The surface this binder covers is a largely helical patch of nonpolar side chains, with lysines and a few other polar residues around it. It belongs to an antitoxin epsilon/PezA domain-containing protein from Fusobacteriales, and the binder is a nanobody of 123 residues. All structures and effects on binding described here were computed, not measured.

Target sequence: MASLYEINLRREILREKSAEILADYDKYLDENNISYESLNPVRVLEKIISEIYRNIFKPEYETIEKLNEANIKLDLALEVLKKLN

Starting nanobody: QVQLVESGGGLAKPGGSLRLSCVATGTIPFILIMGWYRQAPGKDRELVAEINANGNIKYADSVKGRFTISRDDAKNAVYLQMSDLKSEDTAVYYCNIEILNVPEDDFTIDDYWGQGTRVTVSS

Backbone model:
């Protein structure tokens, strides 16, 4: 069982990672004139990553399983960015 | 779900031209990459050309300057204009697309392949 210290260290890493990903997504969305209200899947994906960024220190992310799920989503979001470049 | 329909293969002479077409049908939320791969007898499948949603293109070195890839997002189609064909271009050509799906609070990258269209270049 991971300690709270170890969990909070992972949370900080994931928050920084999600912030970097969001900056790249926001740039793509702005350059392509994709509004906040759009149903474009890239906008929807940005909103999913934004939820991780905002909530990573809330109780729903207090387990290794939830942190692993979040990281898998962030890695997949990076893969999408690579395919868009 | 998603189906790819390939056309345009056939027999050509050296120096000739062919145009391959691939149309994707079904529920298609967002296409990240469209591309063409080929496989000659006894060889591994190799990338020929791909084009992403931003219009960025990659070609295999062996086809640069001779082949041109393009996509039509309104038709969910990708094309390969093959010019100055050589015997080494003889292969089965496969259409490939990668799709971003974003079902409820999640997302995946899904991969689809056509069944292939044969191109034969011989004198």
């Amino acid at each position: 069982m991971a300690s709270l210290y170890e969990i909070n260290l992972r949370r900080e890493i994931l928050r920084e990672k999600s912030a970097e990903i969001l900056a790249d997504y926001d740039k793509y969305l702005d350059e392509n004139n994709i509004s906040y209200e759009s149903l474009n899947p890239v906008r929807v994906l940005e909103k999913i990553i934004s939820e991780i960024y905002r909530n990573i220190f809330k109780p729903e992310y207090e387990t290794i399983e939830k942190l692993n799920e979040a990281n898998i989503k962030l890695d997949l979001a990076l893969e999408v960015l690579k395919k868009l470049n | 779900q998603v189906q790819l329909v390939e056309s345009g293969g056939g027999l050509a002479k050296p120096g000739g031209s062919l145009r391959l077409s691939c149309v994707a049908t079904g529920t298609i939320p967002f296409i990240l990459i469209m591309g063409w791969y080929r496989q000659a007898p006894g060889k591994d499948r190799e990338l020929v050309a791909e084009i992403n949603a931003n219009g960025n293109i990659k070609y295999a070195d062996s086809v640069k300057g001779r082949f041109t890839i393009s996509r039509d997002d309104a038709k969910n189609a990708v094309y390969l204009q093959m010019s100055d064909l050589k015997s080494e271009d003889t292969a089965v050509y496969y259409c490939n697309i990668e799709i971003l799906n974003v079902p409820e609070d999640d997302f995946t990258i899904d991969d689809y392949w056509g069944q292939g269209t044969r191109v034969t270049v011989s004198s």

Numbering is sequential along each chain and follows no antibody scheme. In the starting model, all three of the nanobody's binding loops, CDR1, CDR2 and CDR3, reached the target. Each trial was compared with the parent sequence, meaning the best design up to that point.

Trial 1 made the change D105S in CDR3, where the backbone of Asp105 hydrogen-bonded to the target's Lys73. For binding, D105S was predicted to be neutral, and it was not adopted. Ser105 made the same bond, as is reasonable for a contact that does not use the side chain.

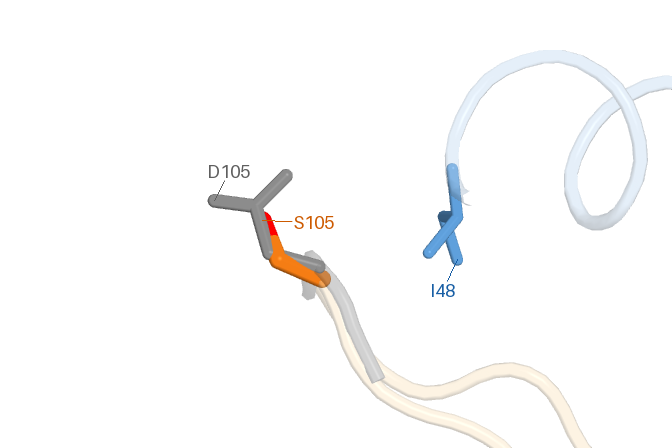
D105S near target Ile48, with the old side chain in gray, the new one in orange and the target in blue. Throughout, dashed lines are the polar contacts of just the one model drawn; the text follows the consensus of the predictions, so the two can differ.

Trial 2 introduced L32D in CDR1, where Leu32 lay against the target's Lys83 and Leu84. The variant was dropped, with far worse predicted binding. The nanobody could no longer be placed reliably on the target. A plausible reason is that aspartate offers little nonpolar surface and is costly to withdraw from water, even beside a lysine.

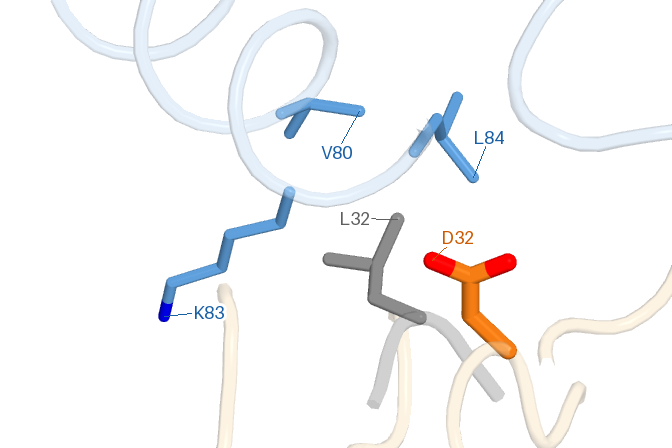
L32D with target Val80, Lys83 and Leu84.

Trial 3, P29V/L32F, replaced the same leucine along with Pro29, which only grazed the target's Pro41. Introduced together, the changes severely compromised the modelled affinity and were discarded. Val29 found no stable contact, while Phe32 met target Val80 and Lys83 but left Leu84. The binder's Phe30, Asn54 and Leu100 also lost contacts. The larger ring may have shifted its neighbors, though removing proline could also have loosened the loop.

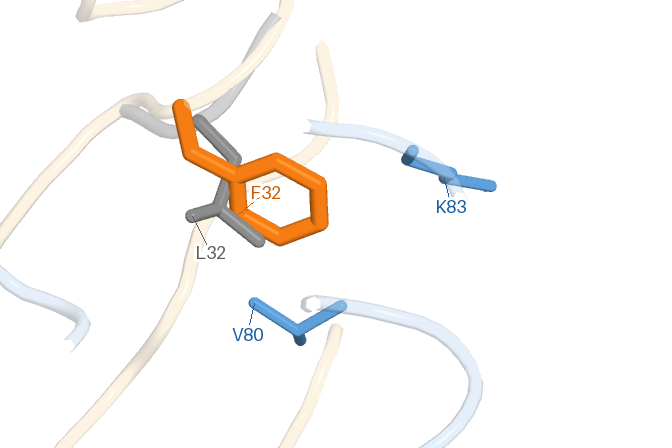
L32F with target Val80 and Lys83, the old binder laid onto the new pose.

Trial 4 tested E98D in CDR3, where Glu98 both rested against the target's Lys83 and formed a salt bridge with it. Modeling suggested that the binder retained its affinity, and the parent sequence stood. The shorter Asp98 kept the salt bridge without the packing, which suggests some freedom in side-chain length here.

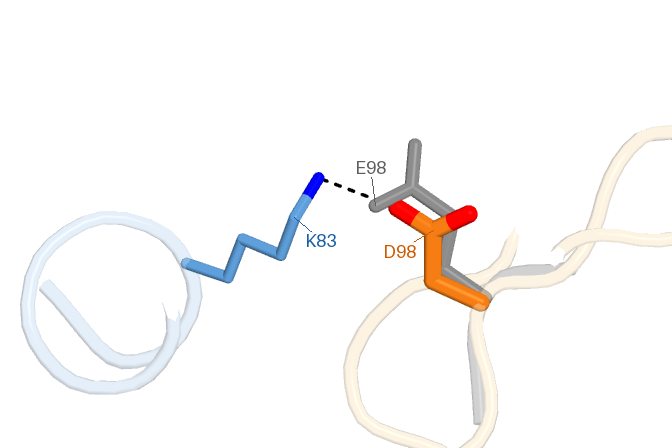
E98D beside target Lys83.

Trial 5 was I33Y/D105E. Ile33 in CDR1 leaned on the target's Lys83, and Asp105 had its backbone bond to Lys73. Per the model, the pair probably did not alter affinity, and it was not kept. Tyr33 still lay against Lys83, while Glu105 only skimmed target Ile48 and Lys73. In CDR2, Asn52 lost its hydrogen bonds to the target backbone as Ala53 gained one, so gains and losses may have cancelled.

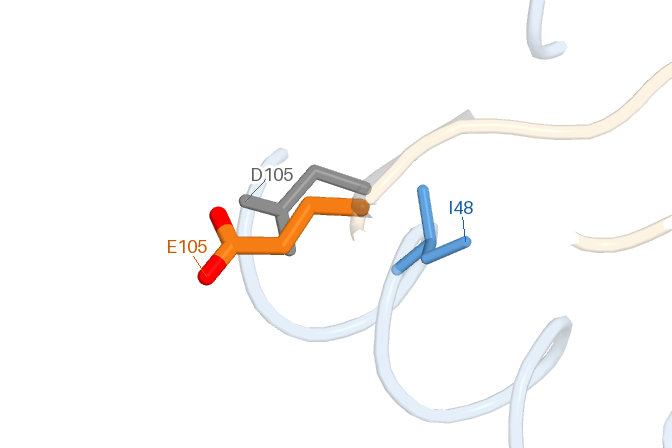
D105E near target Ile48.

Trial 6 made A53N/N56S in CDR2. Both original residues brushed the target's Leu84, and Asn56 also brushed Asn85. The pair was predicted to be beneficial for binding and entered the parent sequence. Asn53 hydrogen-bonded to target Tyr28 and settled against Leu84, while Ser56 stayed marginal. The binder's Asn54 gained packing against Asn85, although Asn52 lost its bonds to the target backbone. The longer, polar side chain at position 53 is the likelier explanation, but neither change was tested alone.

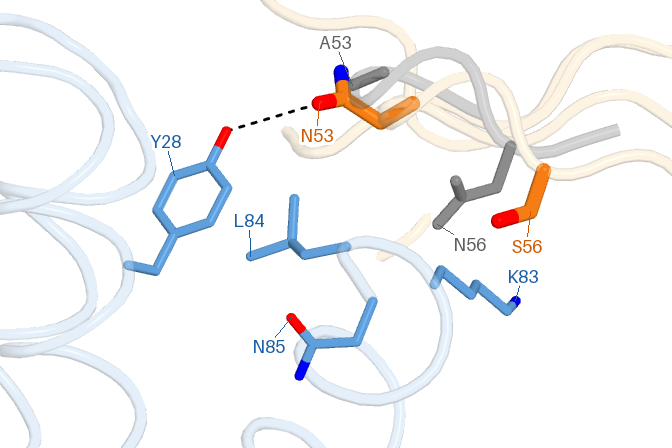
A53N/N56S with target Tyr28, Lys83, Leu84 and Asn85.

Trial 7 tested N54E. Asn54 now lay against the target's Leu84 and Asn85 and hydrogen-bonded to their backbone. The variant was expected to bind worse and was dropped. Glu54 made only glancing contact with target Tyr28, Asn32 and Leu84. Unlike an amide, a carboxylate cannot donate a hydrogen bond to a backbone oxygen, which probably made it a poor partner for this end of the target chain.

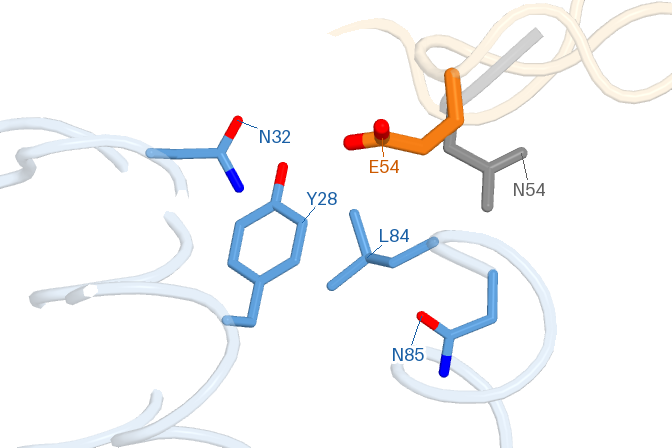
N54E with target Tyr28, Asn32, Leu84 and Asn85.

Trial 8, L32M/L100P, replaced two leucines. Leu32 covered the target's Val80, Lys83 and Leu84, and Leu100 in CDR3 covered Pro41, Val42, Leu45 and Val80. The computed affinity was badly compromised, and the pair was rejected. No dependable binding geometry emerged. Proline has less reach than leucine and constrains the backbone, so it may have distorted CDR3, but the methionine could have contributed too.

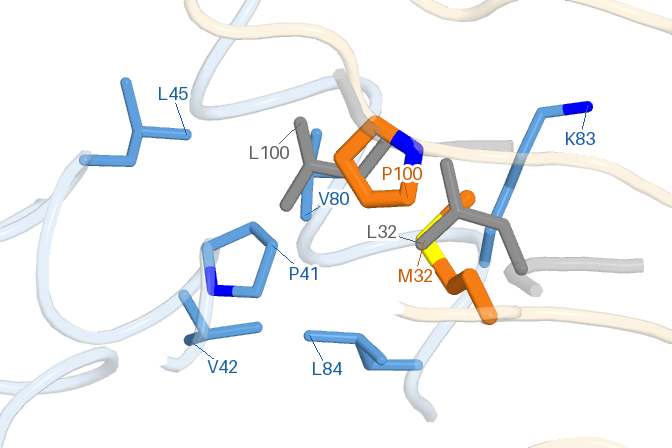
L32M/L100P with target Pro41, Val42, Leu45, Val80, Lys83 and Leu84.

Trial 9 was N54W/T108I. Asn54 held the backbone of target Leu84 and Asn85, whereas Thr108 in CDR3 scarcely reached Leu76. Modeling suggested a large loss of affinity, so the parent sequence stayed. Trp54 lay against target Tyr28, Asn32 and Leu84 without the hydrogen bonds, and Ile108 remained peripheral. Aromatic packing may have been a poor exchange for those bonds, although a cost from Ile108 cannot be excluded.

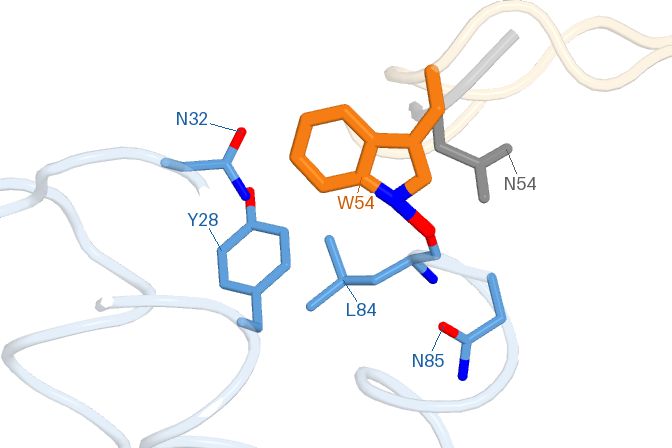
N54W with target Tyr28, Asn32, Leu84 and Asn85.

Trial 10 introduced N52D in CDR2, where Asn52 was by then only lightly in touch with the target's Lys83 and Asn85. Per the model, the change probably lowered affinity sharply, and it was set aside. Asp52 grazed Lys83, and the binder's Leu100 lost contact with target Val42. These small differences do not explain so large an effect. Negative charge near the target's backbone oxygens is one possible cause.

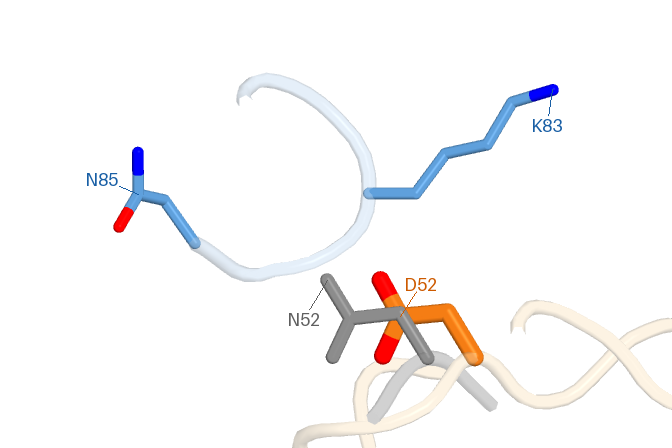
N52D with target Lys83 and Asn85.

Trial 11, N54R/E98N, replaced the asparagine bonded to target Leu84 and Asn85 and the glutamate paired with Lys83. For predicted binding, the combination was beneficial, and both changes were carried forward. Arg54 formed a salt bridge with target Glu31 and a hydrogen bond to Asn85. Asn98 hydrogen-bonded to Lys83 and lay against it, while the binder's Asn52 and Ile109 regained contacts with that lysine. Arginine plausibly suited the site by reaching an acid while still donating hydrogen bonds, but its share of the gain was not isolated.

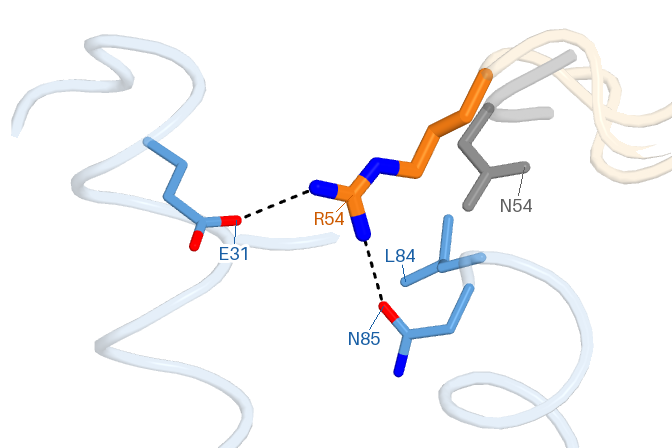
N54R with target Glu31, Leu84 and Asn85.

Trial 12 tested T108E at a threonine that had no consistent contact with the target. The change gave an improved computed affinity and joined the parent sequence. Glu108 itself only brushed target Leu76, but the binder's Asp106 gained a salt bridge with Lys73, and Leu32 regained contact with Val80. The benefit may therefore have been indirect, through the shape of CDR3 or a general attraction to the target's lysines.

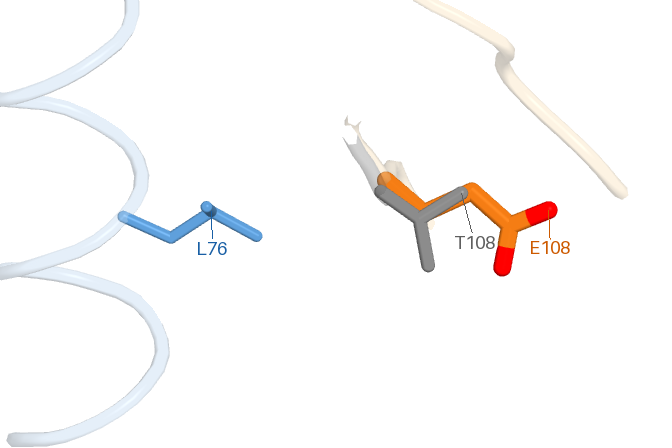
T108E near target Leu76.

Trial 13 was R54Y/D106I. Arg54 engaged the target's Glu31 and Asn85, and Asp106 was paired with Lys73. The variant was dropped because its predicted binding was far worse. The model gave no trustworthy arrangement from which to read new contacts. Neither replacement can form a salt bridge, so the loss of charge pairing in both loops is a reasonable explanation.

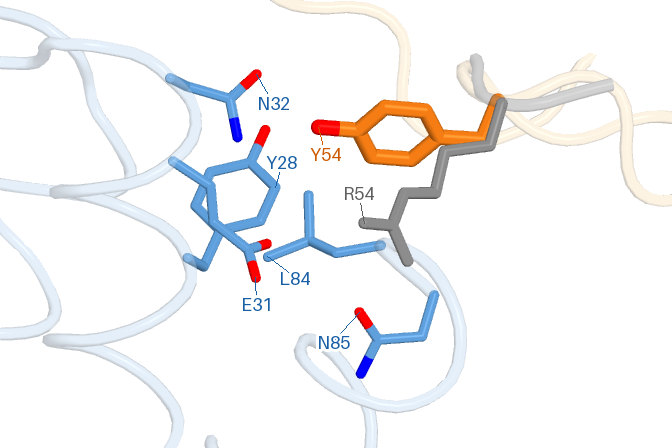
R54Y with target Tyr28, Glu31, Asn32, Leu84 and Asn85, the variant laid onto the earlier design's pose.

Trial 14 introduced F107E in CDR3. Phe107 nestled among the target's helical residues Leu45, Ile48, Ile49, Lys73, Leu76 and Ala77. Modeling suggested that the binder lost a great deal of affinity, and phenylalanine was retained. Glu107 formed a salt bridge with Lys73 but packed only against Ile48, and the binder's Leu100 lost target Val42 and Leu45. A new charge pair apparently could not repay the cost of emptying a hydrophobic pocket.

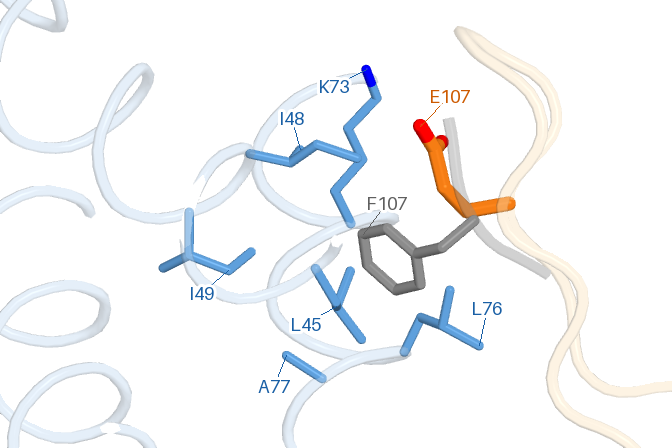
F107E with target Leu45, Ile48, Ile49, Lys73, Leu76 and Ala77.

Trial 15 tested D105E alone, with Asp105 now just skimming the target's Ile48. Per the model, affinity was probably unaltered, and the change was not adopted. Glu105 lightly touched Ile48 and Lys73, and the binder's Arg54 lost its hydrogen bond to target Asn85. As with serine earlier, the side chain at this edge position seemed to matter little.

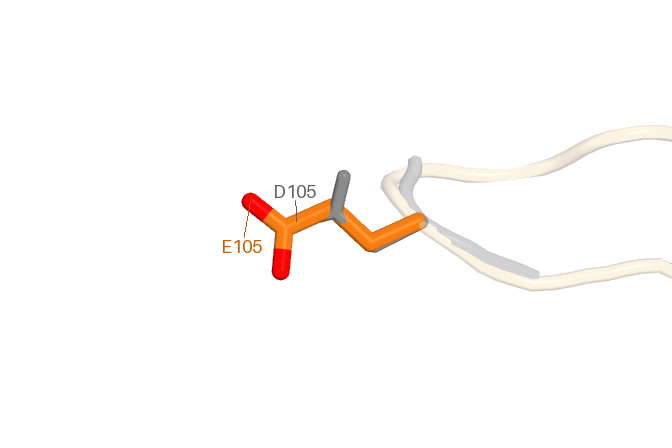
D105E, with no target residue close enough to be drawn.

Trial 16 was R54S/L100M. Arg54 linked the target's Glu31 and Asn85, while Leu100 sat against Pro41, Val42, Leu45 and Val80. The pair was predicted to be strongly detrimental to binding and was rejected. Ser54 hydrogen-bonded to the backbone of target Leu84 but lost both former partners, and Met100 kept only Pro41 and Val80. The salt bridge from the binder's Asp106 to Lys73 also disappeared. Lost charge pairing and poorer nonpolar fit could both have contributed.

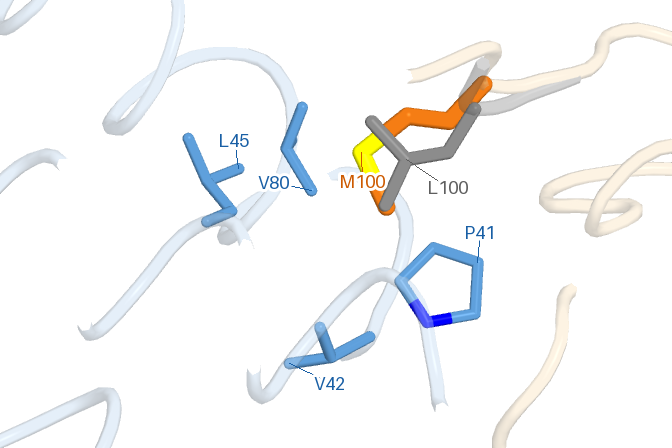
L100M with target Pro41, Val42, Leu45 and Val80.

The best design overall came from trial 12 and carried A53N/N54R/N56S/E98N/T108E. It was predicted to bind far better than the starting nanobody, and its interface was modelled with confidence.

Final sequence: QVQLVESGGGLAKPGGSLRLSCVATGTIPFILIMGWYRQAPGKDRELVAEINNRGSIKYADSVKGRFTISRDDAKNAVYLQMSDLKSEDTAVYYCNINILNVPEDDFEIDDYWGQGTRVTVSS

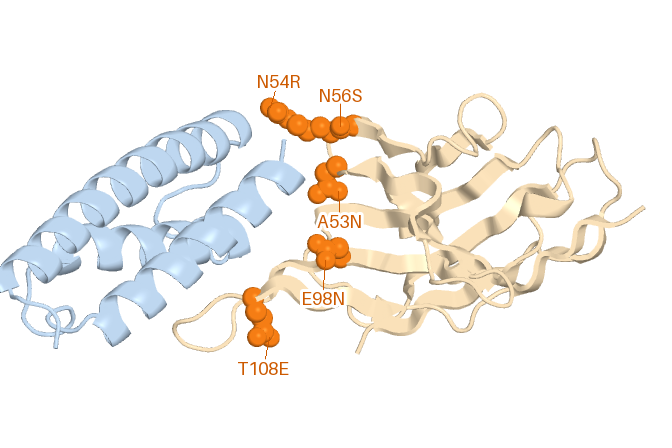
The whole final complex, with the target in pale blue, the binder in pale orange and the side chains that differ from the start as orange spheres.

Against this target, the predictions favored a binder with a closely fitted hydrophobic center. That meant an aromatic Phe107 in the pocket around target Leu45, Ile49 and Leu76, a leucine at position 100 over Pro41, Val42, Leu45 and Val80, and another at position 32 over Val80, Lys83 and Leu84. The binder's Phe30, Val102 and Ile109 extended this surface but were never varied.

Around that center, the predictions favored polar groups matched to their neighbors. In CDR2 these were a neutral Asn52 at the backbone of target Lys83, Asn53 introduced together with Ser56, and Arg54 reaching target Glu31 and Asn85. In CDR3 they were a hydrogen-bond acceptor at position 98 for target Lys83, Asp106 for Lys73, and an acid at position 108. Position 105 tolerated both serine and glutamate.

The predictions argued against acids at binder positions 32, 52, 54 and 107. Aromatic residues or serine at position 54, phenylalanine or methionine at 32, proline or methionine at 100, and isoleucine at 106 or 108 were also disfavored, though with less certainty, because each was tested only alongside another change.